User: The target is the ferric siderophore reductase C-terminal domain-containing protein from Dermatophilaceae.

Target sequence, possibly a single domain: MGAHPDLDDLAADITTHIGYVDVLAEGLGTALPHSCAQILTAQEAGEDPTASWREDVGRAQERRYRSAAPPTVGAAFVMQWYLQVVAVPAAFAAVLRDWVPDVSPEALRFDLDDVERYPVAESLGGSGIHRVPHPQMRLVEARKAYESHAMRFADSYSPGVKMGSRQRYGLVRDTWAASLDTARTSVLGEPSRLGLRESCCFLFALPGAITCSRCPRQRLR

Starting minibinder: MKFSREAKFALFQIFNFPGDDEEYLLAVRAILEEAAPGLTSEEVTEVRRLGLRHEFGSDEEVERLMQ

This is the structural model for those sequences.
Amino acid sequence: MGAHPDLDDLAADITTHIGYVDVLAEGLGTALPHSCAQILTAQEAGEDPTASWREDVGRAQERRYRSAAPPTVGAAFVMQWYLQVVAVPAAFAAVLRDWVPDVSPEALRFDLDDVERYPVAESLGGSGIHRVPHPQMRLVEARKAYESHAMRFADSYSPGVKMGSRQRYGLVRDTWAASLDTARTSVLGEPSRLGLRESCCFLFALPGAITCSRCPRQRLR
Amino acid sequence: MKFSREAKFALFQIFNFPGDDEEYLLAVRAILEEAAPGLTSEEVTEVRRLGLRHEFGSDEEVERLMQ
């Protein structure tokens, strides 16, 4: 299986615009260690494949803020960061290209930072691209592709803490909105237009953390 | 520019900060102040520029804010 030139070009563009993540087309070198397909298969079978990831994130947050992190912090961050792996290529393609990439679980793999455990690499694979020349239709199709994958994760995610449907589907929508906003600001040079979040980021739960105005707890301003 | 691990993490924290413009500027400053002992001066400058561009979009506005 050789490289996909269209995916290589998109991956290079995303990597250029987002300096902390390496995006690559599948087919060169060793496969990245985390398969979205394997994670979803395990979650849908009732297993908890992200448990160690959530624990690692919690420990990293405790080191940084020198305070015990509630388990809900790791649960929310891991879900958001998983969803970013899916949203970023879909959103960037919608802005940069006349097509949408395959962002199904089978097409996506990623790697995590050794210390802070956030995604630092992802690979784009799959069977091809889906051309959608009209920009507004492309945004609709890209969001649909993202949500098809994201909803499966959200529905099967069992993080060991209460996470209701409002929080789960809020994260799905917030992550898409944020990824699309990033693509627009990076590519088009437009200022960020991100509104209030639908889901709690739990950043306020950590001592010394800055309370954000986009948090739903700020609706009573 | 190729970023060290520490610079990448600072940039990741900035890109994921969900505050409004004023809170975002405070967050960029706070994140970089914490990270700066481990970064080169070149990395501090470039992380700041990319972080500001991520929220403000405009090269003109970023240049003004970098001053």

The structures and binding effects discussed here, however believable, are computed rather than measured.

What happens when the binder takes Phe12 to Asp, Glu23 to Phe, Ala27 to Leu and Phe56 to Val?

Reply: This candidate is predicted to bind far more weakly, and it cannot be placed reliably on the target. Originally, Phe12 in the binder's first helix rests against target Tyr20, Trp81 and Tyr118, while Glu23 hydrogen-bonds to target Ser213. A charge among those aromatic rings is probably costly, though the four replacements cannot be judged separately.

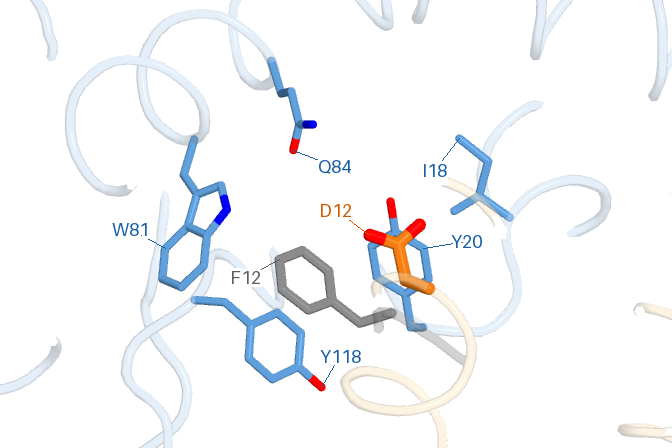
Phe12 to Asp, overlaid on the starting pose near target Tyr20, Trp81 and Tyr118, with the old side chain gray, the new one orange and target residues blue. Each close-up shows one of several predicted models, with close polar atoms joined by dashes; some don't hold up in repeat predictions, and the text doesn't count them.

User: What about Gly57 to His?

Reply: Predicted binding is much weaker, again without a trustworthy pose. This loop glycine grazes target Thr185, Gly189, Glu190 and Pro191, so a ring may not fit, or the loop may need glycine's flexibility.

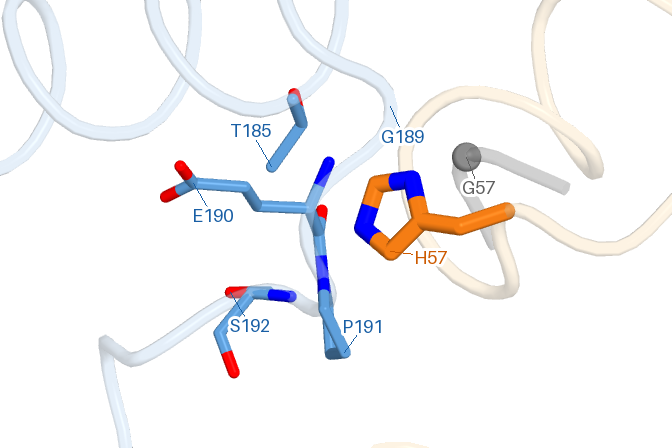
Gly57 to His, beside target Thr185 and Gly189 through Ser192.

User: And Glu55 to Asp, in the third helix?

Reply: Expected binding is about the same, so the starting design remains the parent sequence. The shorter acid keeps the backbone hydrogen bond with target Ser192 but loses the salt bridge to target Arg214. Elsewhere, binder Glu34 gains a bridge to target Arg64, which may compensate.

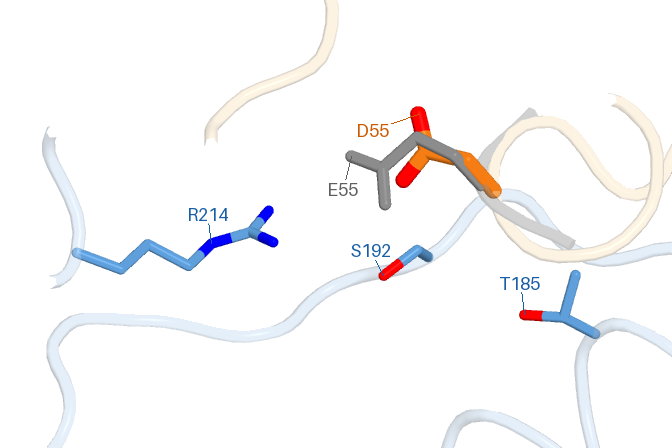
Glu55 to Asp, with target Thr185, Ser192 and Arg214.

User: How does Arg53 to Lys fare?

Reply: It is predicted to bind more tightly and becomes the parent sequence. From the third helix, arginine hydrogen-bonds to the backbone of target Thr185 and Ser186, whereas lysine lies against Ser186. The slimmer side chain may fit more easily, but the contacts alone do not explain the gain.

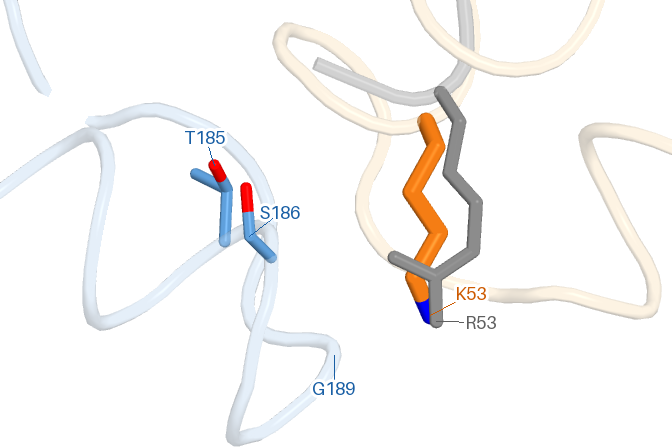
Arg53 to Lys, near target Thr185 and Ser186.

User: What do Phe12 to Leu and Ile31 to Leu do?

Reply: Together they weaken predicted binding greatly. Leu12 still meets the target's three aromatic residues, and position 31 has no lasting contact either way. Backbone hydrogen bonds disappear between binder Phe9 and target Tyr118, and between binder Ser58 and target Gly189. Branched leucine may fill the aromatic site poorly, although its effect is not isolated.

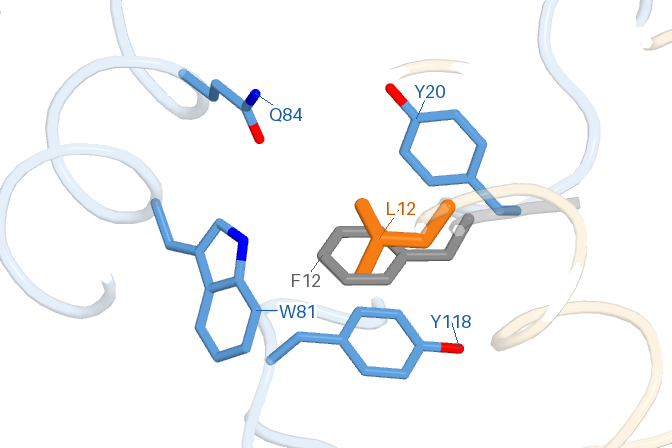
Phe12 to Leu, among target Tyr20, Trp81 and Tyr118.

User: And Phe12 to Met?

Reply: Modelled binding is essentially unchanged, and the parent sequence keeps Phe12. Methionine touches the same rings, while binder Asn16 gains hydrogen bonds to target Tyr20 and Gln80. A long, flexible hydrophobic chain can apparently stand in for the ring here.

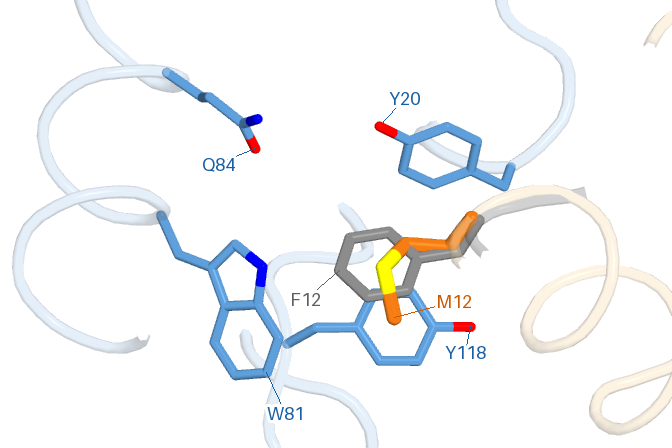
Phe12 to Met, among target Tyr20, Trp81 and Tyr118.

User: What comes of Arg5 to Lys, in the first helix?

Reply: The candidate is predicted to bind more weakly. Arginine pairs with target Asp113 and leans on Val115, while lysine pairs with target Asp114 and loses that packing. Since the charge is conserved, arginine's reach and flat tip probably matter.

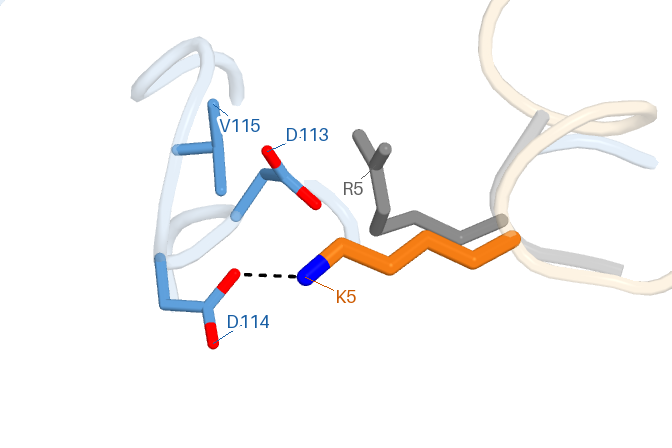
Arg5 to Lys, with target Asp113, Asp114 and Val115.

User: How about Phe12 to Leu with Gln13 to Asn?

Reply: Predicted affinity falls sharply. Leu12 retains its aromatic neighbours, but Asn13 only brushes target Arg64, where glutamine also brushes Tyr65. Binder Ser58 again loses its bond to target Gly189. Both candidates with Leu12 do badly, which casts suspicion on leucine's shape, though each carries another replacement.

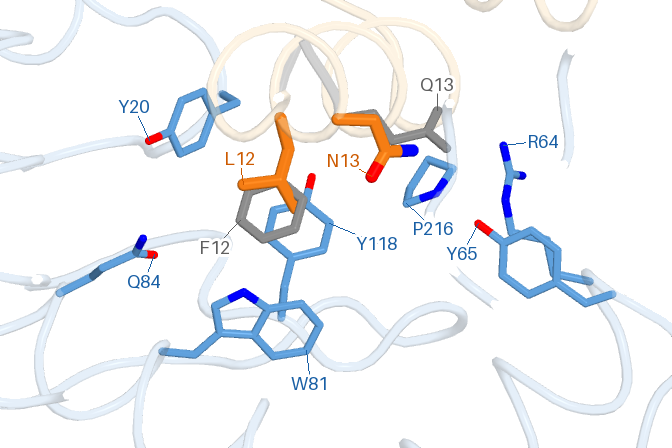
Phe12 to Leu and Gln13 to Asn, with target Tyr20, Arg64, Tyr65, Trp81 and Tyr118.

User: What about Pro37 to Ile, Gly38 to Ser, Lys53 to Arg and Glu55 to Arg?

Reply: Computed binding stays roughly level, and none is carried forward. Positions 37 and 38 make no persistent contact, Arg53 bonds to the backbone of target Ser186, and Arg55 keeps the backbone bond with target Ser192 despite the reversed charge. Some contacts with target Thr182 and Gln84 vanish, so opposing effects may be cancelling.

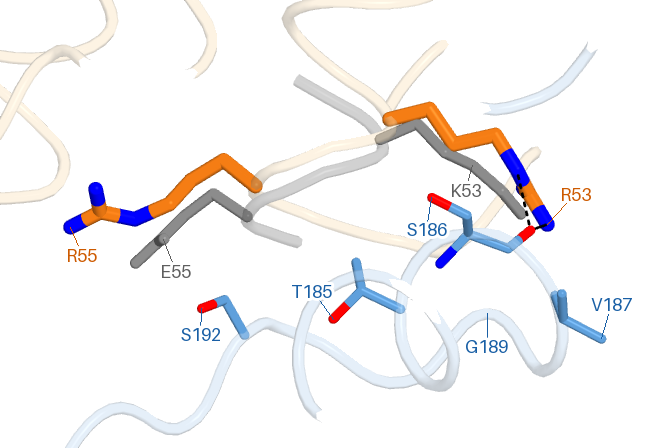
Lys53 to Arg and Glu55 to Arg, near target Ser186 and Ser192.

User: And Lys8 to Glu, Phe9 to Ala, Ile31 to Met and Glu55 to Asp?

Reply: This candidate is predicted to bind far more weakly, with no dependable placement. In the parent sequence, Lys8 lies on target Tyr20 and pairs with Asp22, while Phe9 nestles against target Arg64, Glu116 and Tyr118. Facing an acid with another acid and removing that ring could both unseat the first helix.

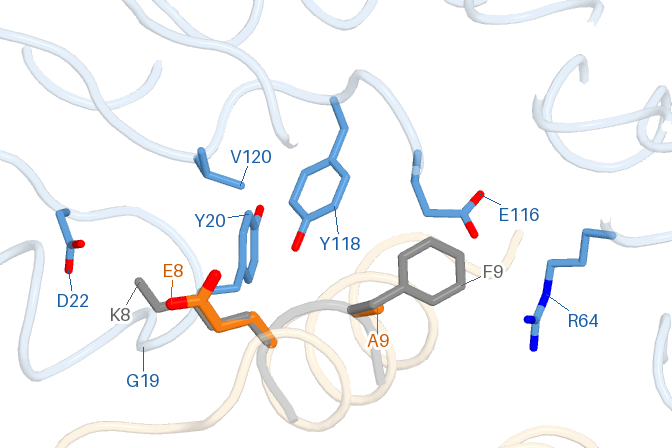
Lys8 to Glu and Phe9 to Ala, overlaid on the parent's pose near target Tyr20, Asp22, Arg64 and Tyr118.

User: What happens with Pro18 to Glu and Glu34 to Ala?

Reply: Weaker binding is predicted. Pro18, in the loop after the first helix, only skims target Arg197 and Leu203, whereas glutamate forms a salt bridge with Arg197 and touches target Cys212 and Arg214. Position 34 has no stable contact in either design, and binder Ser58 loses its bond to target Gly189. The new pairing looks favourable, so the contacts leave the decline largely unexplained.

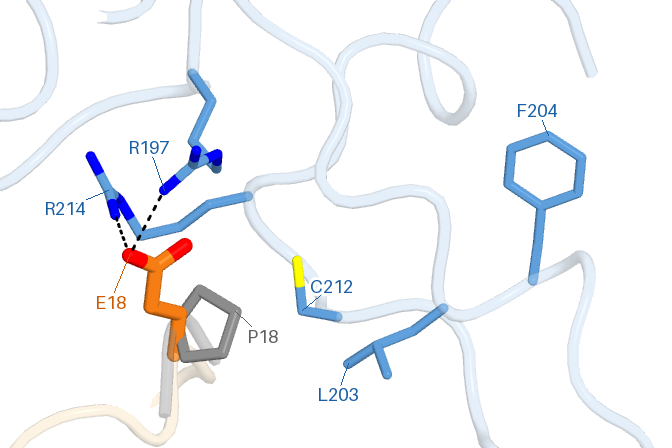
Pro18 to Glu, with target Arg197, Cys212 and Arg214.

User: How do Arg5 to Glu, Phe9 to Asn, Leu11 to Ile and Phe15 to Ile fare?

Reply: They bring a large drop in predicted affinity. Glu5 puts a negative charge beside target Asp113, and Asn9 hydrogen-bonds to target Tyr118 but lacks the ring's packing. Ile11 still meets target Gly19 and Tyr20, while Ile15 keeps Tyr20 but loses target Ile18 and Thr182. Repulsion and reduced hydrophobic contact probably both contribute.

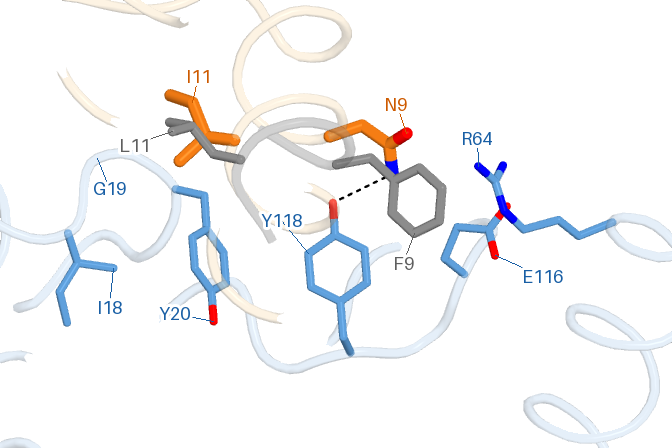
Phe9 to Asn and Leu11 to Ile, with target Gly19, Tyr20 and Tyr118.

User: What about Asn16 to Gln with His54 to Ala?

Reply: This candidate is predicted to bind more tightly, and both replacements join Lys53 in the parent sequence. At the end of the first helix, the longer amide hydrogen-bonds to target Gln80 as well as Gln84. Ala54 gives up histidine's bonds to target Thr182 and Thr185, while binder Glu55 gains one to target Ser192. Glutamine's reach may help, or alanine may let the third helix settle.

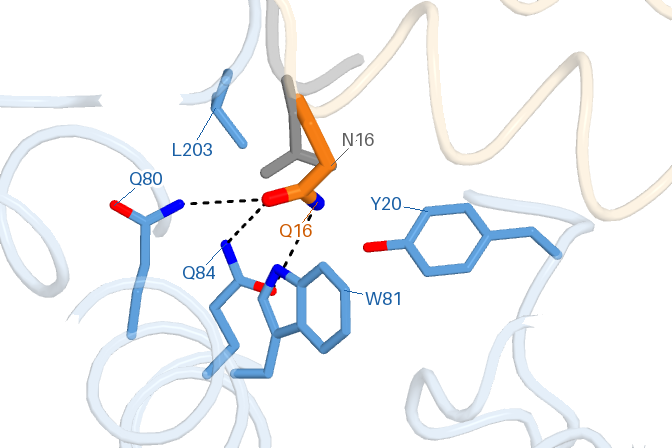
Asn16 to Gln, near target Gln80 and Gln84.

User: And Glu22 to Asp, in the second helix?

Reply: It makes no appreciable difference to predicted binding, so Glu22 stays. Neither acid holds a consistent contact with the target.

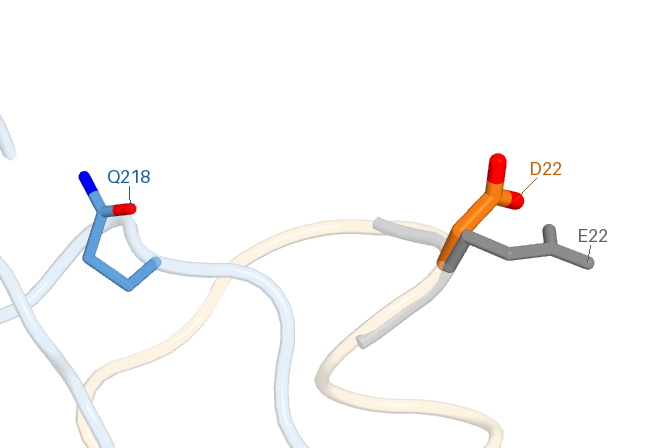
Glu22 to Asp, with target Gln218.

User: What comes of Pro18 to Glu, Asp20 to Thr, Ala30 to Ser and Glu55 to Tyr?

Reply: Tighter binding is predicted, and all four enter the parent sequence. Glu18 trades proline's contact with target Leu203 for packing against Leu194 and a salt bridge with Arg197. Thr20 adds a backbone hydrogen bond to target Ser213, and position 30 remains unengaged. Tyr55 keeps the backbone bond with target Ser192 and rests against it in place of glutamate's additional hydrogen bond, while Ala54 gains a backbone bond to target Thr185. Glu18 also appears in an unsuccessful candidate, so its bridge cannot take sole credit.

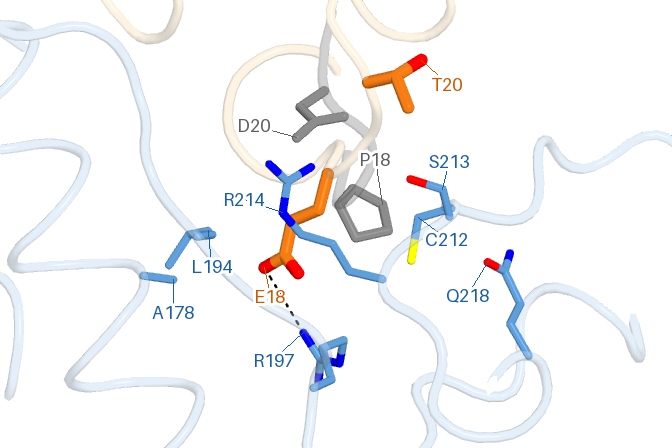
Pro18 to Glu and Asp20 to Thr, with target Leu194, Arg197 and Ser213.

User: How about Phe9 to Leu with Ser58 to Asp?

Reply: The candidate is predicted to bind more weakly and is set aside. Leu9 keeps target Glu116 and Tyr118 but loses Arg64, perhaps because an aromatic face suits arginine better. Loop residue Asp58 turns a glancing contact with target Gly189 into a backbone hydrogen bond, while binder Gly19 and Ala54 lose theirs to target Arg214 and Thr185.

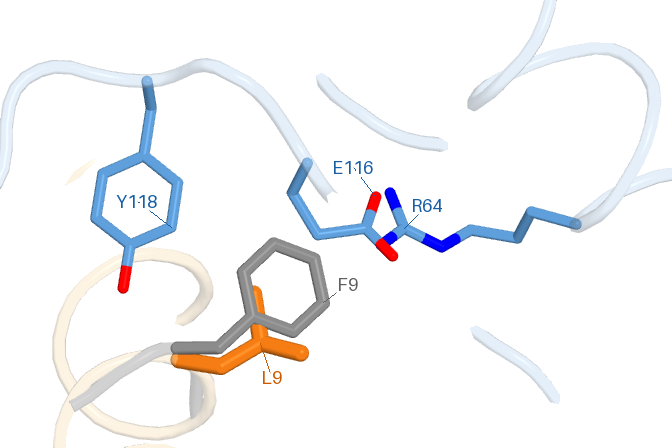
Phe9 to Leu, with target Arg64, Glu116 and Tyr118.

User: Which design is best overall?

Reply: It combines Asn16 to Gln, Pro18 to Glu, Asp20 to Thr, Ala30 to Ser, Arg53 to Lys, His54 to Ala and Glu55 to Tyr. It is predicted to bind far more tightly than the start, with a confidently modelled interface.

Its sequence: MKFSREAKFALFQIFQFEGTDEEYLLAVRSILEEAAPGLTSEEVTEVRRLGLKAYFGSDEEVERLMQ

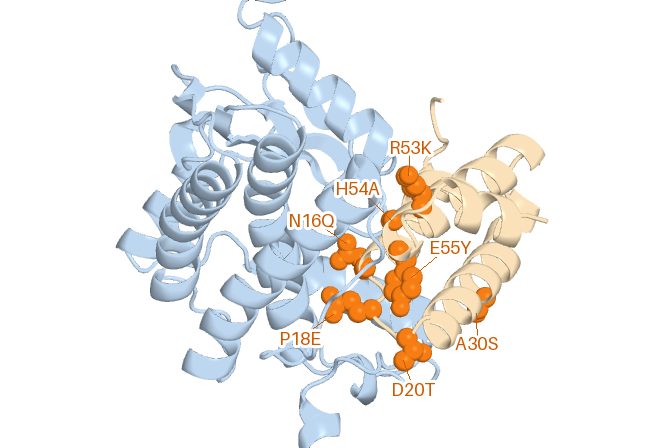
The whole final complex, with the target pale blue, the binder pale orange and side chains that differ from the start as orange spheres.

User: What does this target want from a binder?

Reply: The predictions favour a hydrophobic first helix, with Phe9, Leu11, Phe12 and Phe15 covering the target surface around Tyr20, Trp81 and Tyr118. Methionine is tolerated at position 12. Alongside, binder Arg5 and Lys8 supply positive charges for target Asp113 and Asp22.

Further along, the favoured combination offers Gln16 to target Gln84, acidic Glu18 to target Arg197, and the backbone of Gly19 and Thr20 to target Arg214 and Ser213. Lysine is preferred over arginine at binder position 53, while position 55 bonds through its backbone and appears to accept varied side chains.

The predictions argue against lysine at binder position 5 and histidine at 57. With less certainty, because the replacements come in groups, they also discourage acids at 5, 8 or 12, leucine at 12, and removing the rings at 9 or 15.